The starting design was a 65-residue minibinder with two helices, set against a TIGR02301 family protein from Parvibaculaceae.

Target sequence: MLIALSLMMTVAAADPARANPILEDGLSRLAGTLGAVHYLRTLCRPSEGQQWRNKMLDILSSNDIDQASRNALIGAFNAGYSRQQSAHSRCTAAAANLGNTYARQGAQQARQLAGRLGS

Starting binder: DDDDDDDSDAKKALKIMVLMLLLEILKSALKEAEKKGDPKAVIAGQFALVFIENYIKEELKKDED

Structure prediction before any mutation:
């Protein structure tokens, strides 16, 4: 019992691999949120719609990451887009408000990720 | 009452100032992450920039008439 607890505490304190799943999950949530905003802005603010896709492309093009991680972020972005596309076919007040809500949630998700990584 | 409007305006101004300070801190942290060559940390910060800049922009739009 005590030996197993000490090993888990040592692994938790020293193992950077335990931080990878938190970072990967946080990045995927942020990418998915950006995809949702991209669709809802395309729908309700057409002149701003491409800004959000372009920001995603800039992030991916500016950083050299492994192909699996890159594909996961692209997939999460596309899933967020498709989910909103399935739910909203035209700009209603609800769709416009939801676009604003997701944009604010993205800032919260980024703050939560930073807090989790700092612990 | 009109005093409630003034109090709400002061709280909104403080919120924007805190967000702008957070934005500058984030930009500085991103420069350090770029130096270290940790691309996933850079990506996380770049997502944060996108959303925080938009939040400030939207708050400023509410003040524009």
């Amino acid at each position: 019992m005590l030996i197993a607890l000490s090993l888990m505490m040592t692994v938790a304190a020293a193992d950077p691999a335990r931080a990878n799943p938190i970072l990967e999950d946080g990045l995927s949530r942020l990418a998915g949120t950006l995809g949702a905003v991209h669709y809802l802005r395309t729908l309700c603010r057409p002149s701003e719609g491409q800004q959000w896709r372009n920001k995603m492309l800039d992030i991916l093009s500016s950083n050299d990451i492994d192909q699996a991680s890159r594909n996961a972020l692209i997939g999460a972005f596309n899933a967020g887009y498709s989910r909103q596309q399935s739910a909203h076919s035209r700009c209603t007040a609800a769709a416009a408000n939801l676009g604003n809500t997701y944009a604010r949630q993205g800032a919260q998700q980024a703050r939560q990720l930073a807090g989790r990584l700092g612990s | 009452d009109d005093d409630d409007d003034d109090d709400s305006d002061a709280k909104k101004a403080l919120k924007i100032m805190v967000l702008m300070l957070l934005l500058e801190i984030l930009k500085s942290a991103l420069k350090e992450a770029e130096k270290k060559g940790d691309p996933k940390a850079v990506i996380a910060g770049q997502f944060a920039l996108v959303f925080i800049e938009n939040y400030i922009k939207e708050e400023l739009k509410k003040d524009e008439d």

Every structure here was predicted, and every change in binding reflects a computational model's assessment of those interfaces rather than a measurement.

The binder lay with its second helix across a largely helical, hydrophobic face of the target. In the middle, binder Phe47 and Phe51 settled among target side chains including Leu30 and Leu34. At one end, binder Lys40 formed salt bridges with target Glu24 and Asp66, and at the other, binder Glu58 paired with target Arg45. Each candidate below was compared with its parent, the best design up to that point.

## Candidate 1: N54I

N54I, in the second helix, was predicted to be neutral. Binder Asn54 had rested against target Trp52, and the hydrophobic isoleucine also reached target Val37, Arg41 and Ala103. Other contacts shifted too, with binder Lys40 losing its salt bridge to target Asp66, so gains and losses may have canceled. The parent stayed.

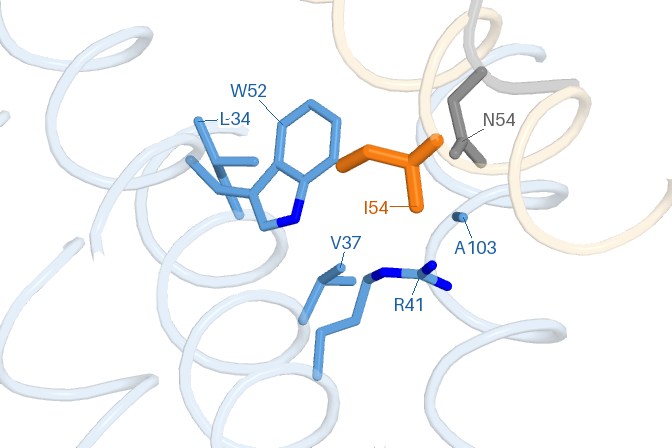
N54I beside target Val37, Arg41, Trp52 and Ala103, with the old side chain gray, the new one orange and target residues blue. Only one of the repeated predictions is pictured each time, with dashes for its possible hydrogen bonds; some don't hold up in repeat predictions, and the text doesn't count them.

## Candidate 2: E58Y

E58Y gave a predicted loss. The tyrosine lay against target Arg41, Arg45 and Asn100 and hydrogen-bonded to the last, but it gave up the glutamate's salt bridge with Arg45. In this arginine-bearing patch, a negative charge appeared to be worth more than extra contact.

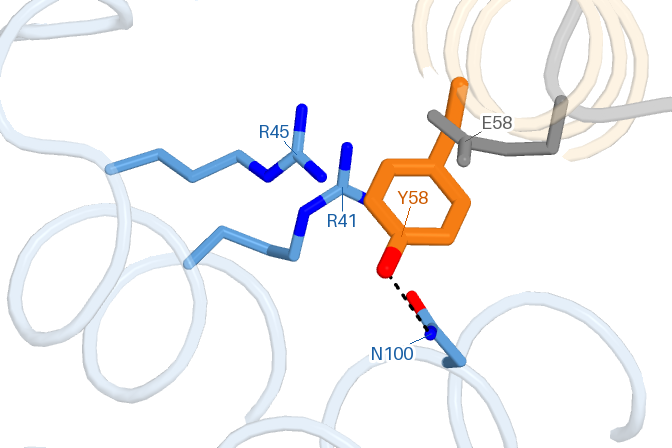
E58Y with target Arg41, Arg45 and Asn100.

## Candidate 3: F47L and A48R

Together, F47L and A48R were computed to be unfavorable. Binder Phe47 had sat among hydrophobic target residues including Leu27, Leu30 and Met56, while binder Ala48 grazed target Ala110. The binder took up a different pose, in which neither new side chain held a stable contact. This candidate alone could not show which edit was responsible.

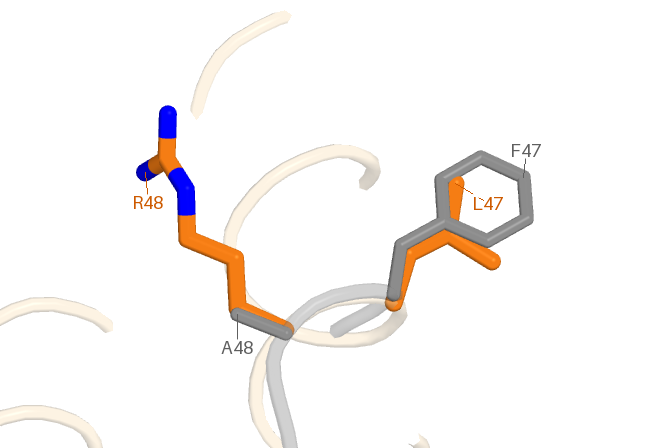
F47L and A48R, with the old binder laid onto the new pose and no target residue near enough to draw.

## Candidate 4: I43V and G45Y

With I43V and G45Y, the modelled interaction got stronger. Binder Val43 kept the isoleucine's contacts with target Ile59 and Asn63, and exchanged Ile65 for Leu27. Binder Gly45 had made no lasting contact, whereas tyrosine reached target Leu117. Covering that leucine and replacing a helix-destabilizing glycine could both have helped, but neither edit was tested alone. Both were carried forward.

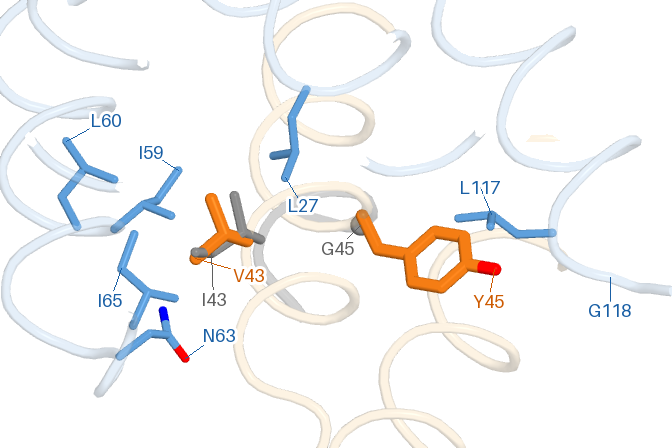
I43V and G45Y with target Leu27, Ile59, Asn63, Ile65 and Leu117.

## Candidate 5: I52M

I52M was predicted to be deleterious. Binder Ile52 had fitted against target Ala107 and Ala110, but methionine only brushed Ala107, and binder Ala44 came away from target Leu27. The compact, branched isoleucine probably suited the shallow alanine surface better than a flexible chain did.

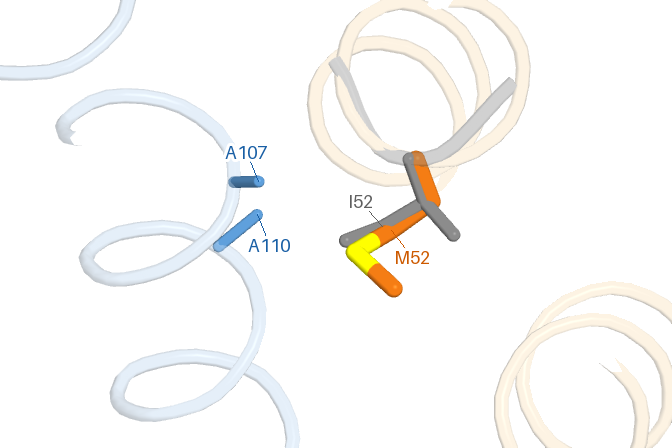
I52M opposite target Ala107 and Ala110.

## Candidate 6: A41I

A41I left predicted binding essentially unchanged. Binder Ala41, early in the second helix, had only skimmed target Leu23, and isoleucine did little more, grazing Leu23 and Leu117. The position seemed too peripheral for the added bulk to be buried, and the edit was not kept.

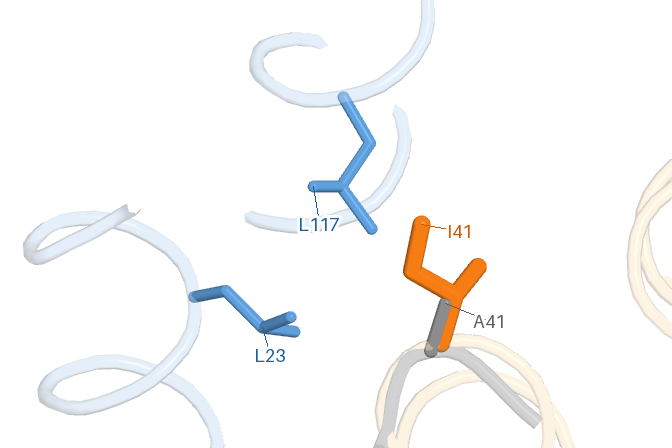
A41I near target Leu23 and Leu117.

## Candidate 7: K40N

K40N brought a large predicted loss. Binder Lys40 had lain along target Leu23, formed salt bridges with Glu24 and Asp66, and hydrogen-bonded to Ser69. With asparagine, no reliable pose emerged. A short, uncharged side chain presumably could not replace either the lysine's reach or its attraction to the acidic pair.

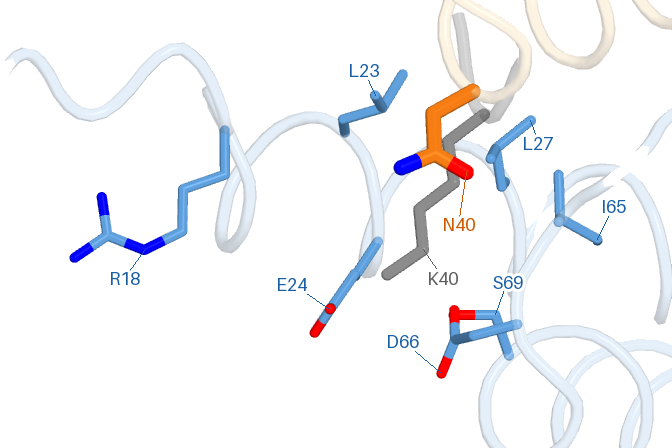
K40N with target Leu23, Glu24, Asp66 and Ser69.

## Candidate 8: A44R and F51E

The pair A44R and F51E was computed to be strongly unfavorable. Binder Ala44 had touched target Leu27, and binder Phe51 had filled a pocket lined by target Leu30, Thr33, Leu34, Trp52, Gly106 and Ala107. The variant could not be placed with confidence. Each edit introduced a charge at a nonpolar site, where shedding water is costly, so either could have been responsible.

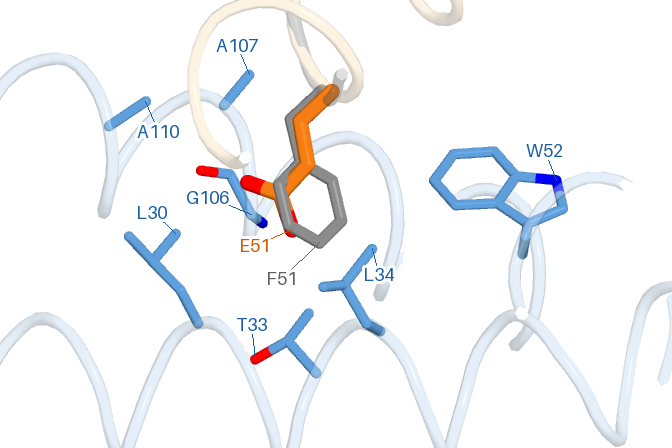
F51E near target Leu30, Leu34 and Trp52, with the variant laid onto the earlier design's pose.

## Candidate 9: I52L

The modelled interaction got weaker with I52L. Leucine lost the hold that binder Ile52 had on target Ala107 and Ala110, and binder Val43 and Ala44 both slipped off target Leu27. Because leucine and isoleucine are isomers, the result pointed to shape, with branching near the backbone apparently fitting best.

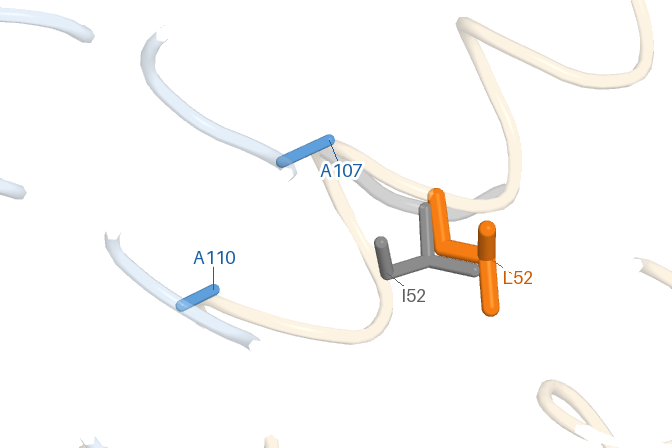
I52L beside target Ala107 and Ala110.

## Candidate 10: V50W and N54V

V50W with N54V was predicted to be highly deleterious. Binder Val50 had sat against target Trp52 and Lys55, and binder Asn54 against the same tryptophan. The variant had no dependable pose. Since the similar N54I had been tolerated, crowding by the new tryptophan was the likelier cause, though it was not isolated.

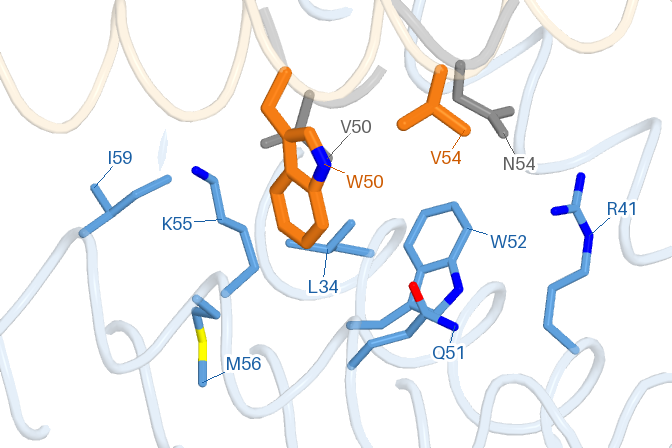
V50W and N54V with target Trp52, Lys55, Met56 and Ile59.

## Candidate 11: F47L

F47L on its own was predicted to be beneficial. Binder Phe47 had contacted target Leu27, Leu30, Leu34, Met56, Ile59 and Leu60, while leucine kept only Leu30 and Ile59. The contacts did not explain the gain, although a smaller hydrophobic side chain may have seated more easily. The edit joined the parent. It also cast suspicion on A48R in candidate 3, with the caveat that the parent had changed since then.

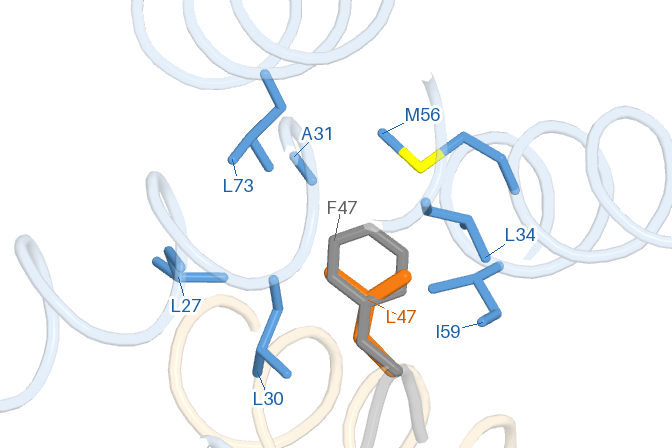
F47L among target Leu27, Leu30, Leu34, Met56 and Ile59.

## Candidate 12: F51R

For F51R, the predicted loss was large. Arginine replaced the binder ring that had nestled against target Leu30, Leu34 and Trp52, and no trustworthy pose remained. As a single edit, it supported the inference from candidate 8 that this pocket accommodates charge poorly.

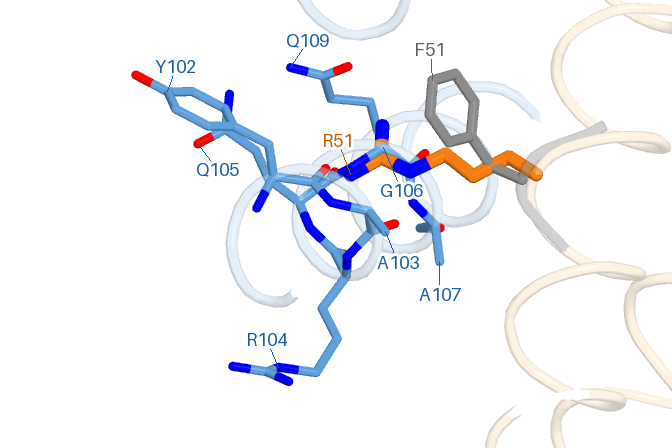
F51R near target Ala103, Gly106 and Ala107, with the variant laid onto the earlier design's pose.

## Candidate 13: I52T and N54Y

Combining I52T and N54Y made the modelled interaction much weaker. Binder Tyr54 kept the contact with target Trp52, added Val37, Arg41 and Ala103, and hydrogen-bonded to Arg41. The smaller, polar Thr52 of the binder, however, lost target Ala110 and scarcely met Ala107. That fitted the earlier losses on replacing Ile52, but the tyrosine may also have contributed.

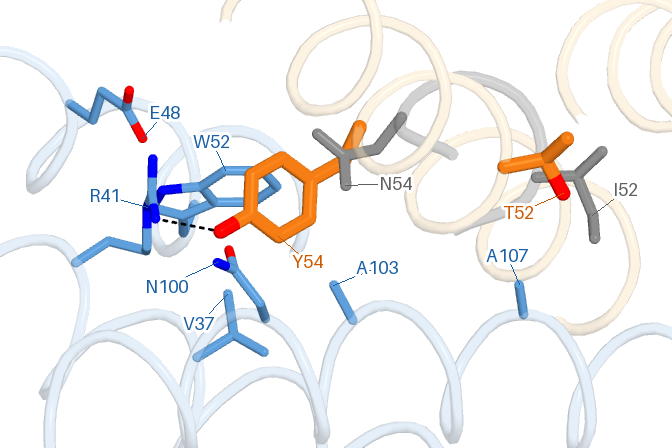
N54Y and I52T with target Val37, Arg41, Trp52, Ala103 and Ala107.

## Candidate 14: A48M

A48M produced a predicted gain. Binder Ala48 had reached only target Ala110, whereas methionine extended along that helix to Leu113 and Ala114, although Leu26 in the binder's first helix lost contact with target Ala114. A long, uncharged side chain plausibly filled nonpolar space that alanine left open and that arginine would have suited poorly. The edit was carried forward.

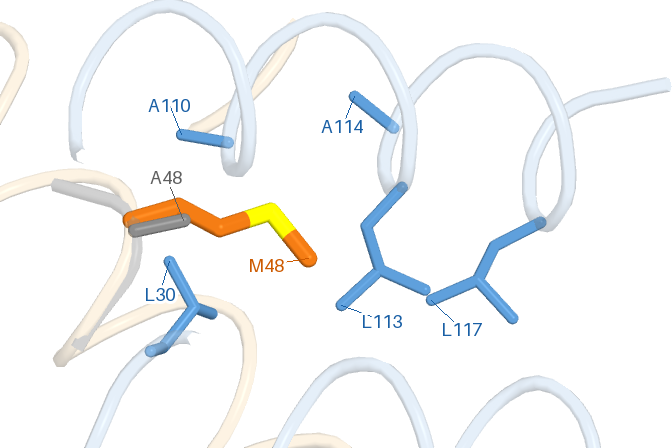
A48M with target Ala110, Leu113 and Ala114.

## Candidate 15: P39A

P39A was computed to make no real difference. At the start of the second helix, binder Pro39 had leaned on target Asp64 and Ile65, and alanine only lightly touched that loop. These contacts at the rim seemed to contribute little, and the parent kept its proline.

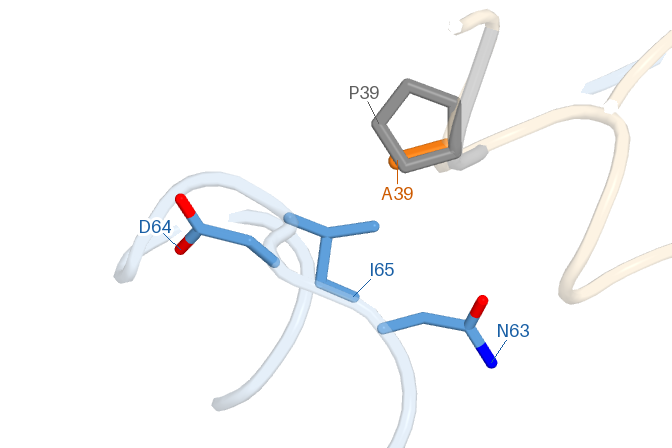
P39A next to target Asn63, Asp64 and Ile65.

## Candidate 16: F51I and E58L

F51I together with E58L led to a large predicted loss. Of the pocket that binder Phe51 had filled, isoleucine reached only target Leu30 and Gly106, and binder Leu47 lost its contact with Leu30. Binder Leu58 touched target Asn100 but could form no salt bridge with Arg45. An underfilled pocket and a missing charge pair may both have mattered.

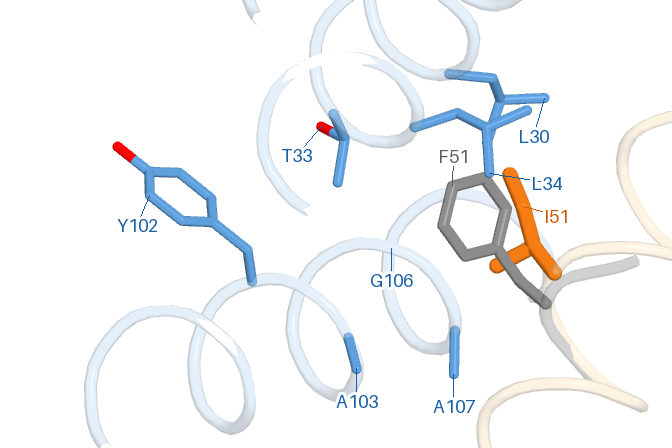
F51I with target Leu30, Thr33, Leu34, Gly106 and Ala107.

## Candidate 17: K40V and E58D

K40V and E58D were jointly computed to be unfavorable. Binder Val40 still touched target Leu23 but lost the lysine's salt bridges and hydrogen bond. The shorter Asp58 of the binder paired with target Arg41 in place of Arg45. Given the K40N result, removing the lysine was the likelier cause, although the aspartate's effect could not be separated.

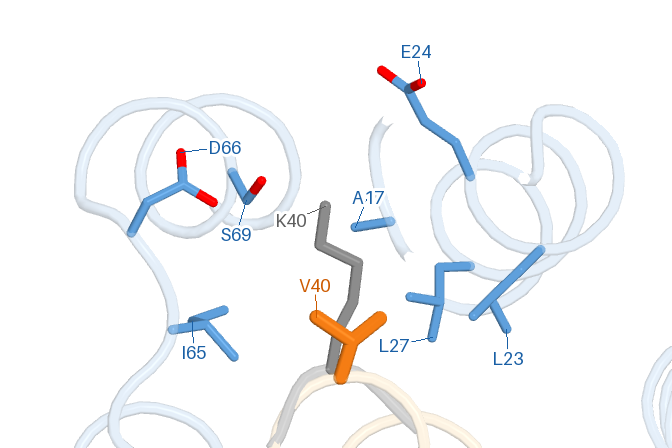
K40V with target Leu23, Glu24, Asp66 and Ser69.

## Candidate 18: S28K

S28K, in the binder's first helix, was predicted to be neutral. Neither serine nor lysine made steady contact with the target, so the added charge presumably had nothing to pair with. The edit was not retained.

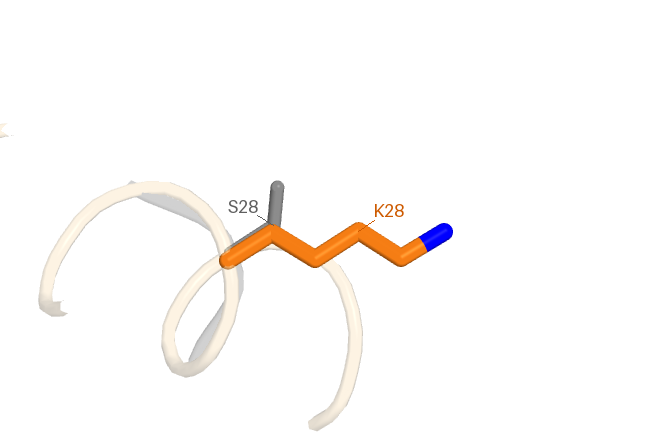
S28K, with no target residue close enough to be drawn.

## Candidate 19: F51L

F51L weakened the modelled interaction. Like isoleucine before it, leucine kept target Leu30 and Gly106 but lost Thr33, Leu34, Trp52 and Ala107. Hydrophobic character alone seemed insufficient at binder position 51, where the broad phenylalanine ring had spanned the pocket.

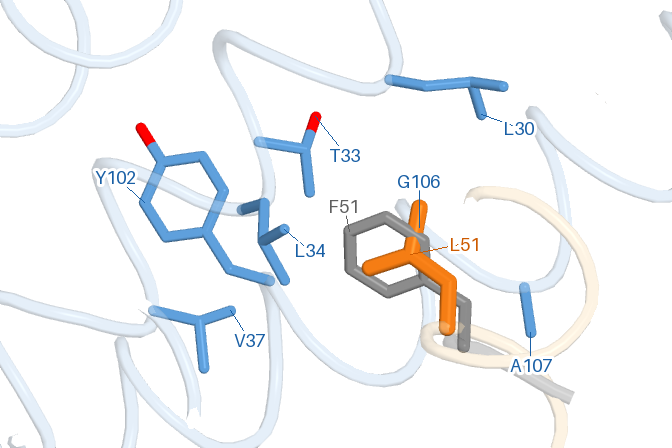
F51L among target Leu30, Thr33, Leu34, Gly106 and Ala107.

## The resulting design and what the target favors

The best design overall was candidate 14, carrying I43V, G45Y, F47L and A48M. Its interface was modelled with confidence, and its predicted gain over the start was large.

Final binder: DDDDDDDSDAKKALKIMVLMLLLEILKSALKEAEKKGDPKAVVAYQLMLVFIENYIKEELKKDED

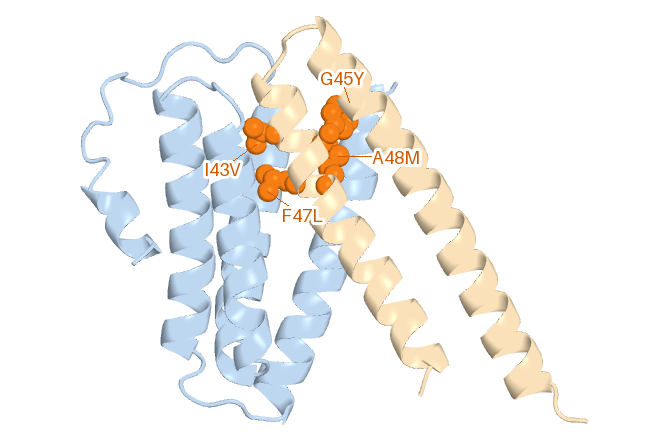
The whole final complex, with the target pale blue, the binder pale orange and the side chains that differ from the start as orange spheres.

The predictions favored a binder helix with a closely fitted hydrophobic center and a charge pair at each end. In the center, they favored phenylalanine at binder position 51, in the pocket by target Leu30, Leu34 and Trp52, and isoleucine at 52, against target Ala107 and Ala110. Leucine suited binder position 47, and methionine at 48 covered target Leu113 and Ala114. Binder Val43 and Tyr45 were favorable as a pair, with the tyrosine reaching target Leu117. At the ends, the predictions favored binder Lys40 facing target Glu24 and Asp66, and binder Glu58 facing target Arg45.

They argued against removing those end charges, putting a charged or smaller side chain at binder position 51, or reshaping binder Ile52. With less certainty, because the edits came in pairs, they also disfavored arginine at binder positions 44 and 48 and tryptophan at 50. The single edits tried at binder positions 28, 39, 41 and 54 made little predicted difference. Throughout, added contacts were a less dependable guide to predicted binding than a side chain's fit in shape and charge.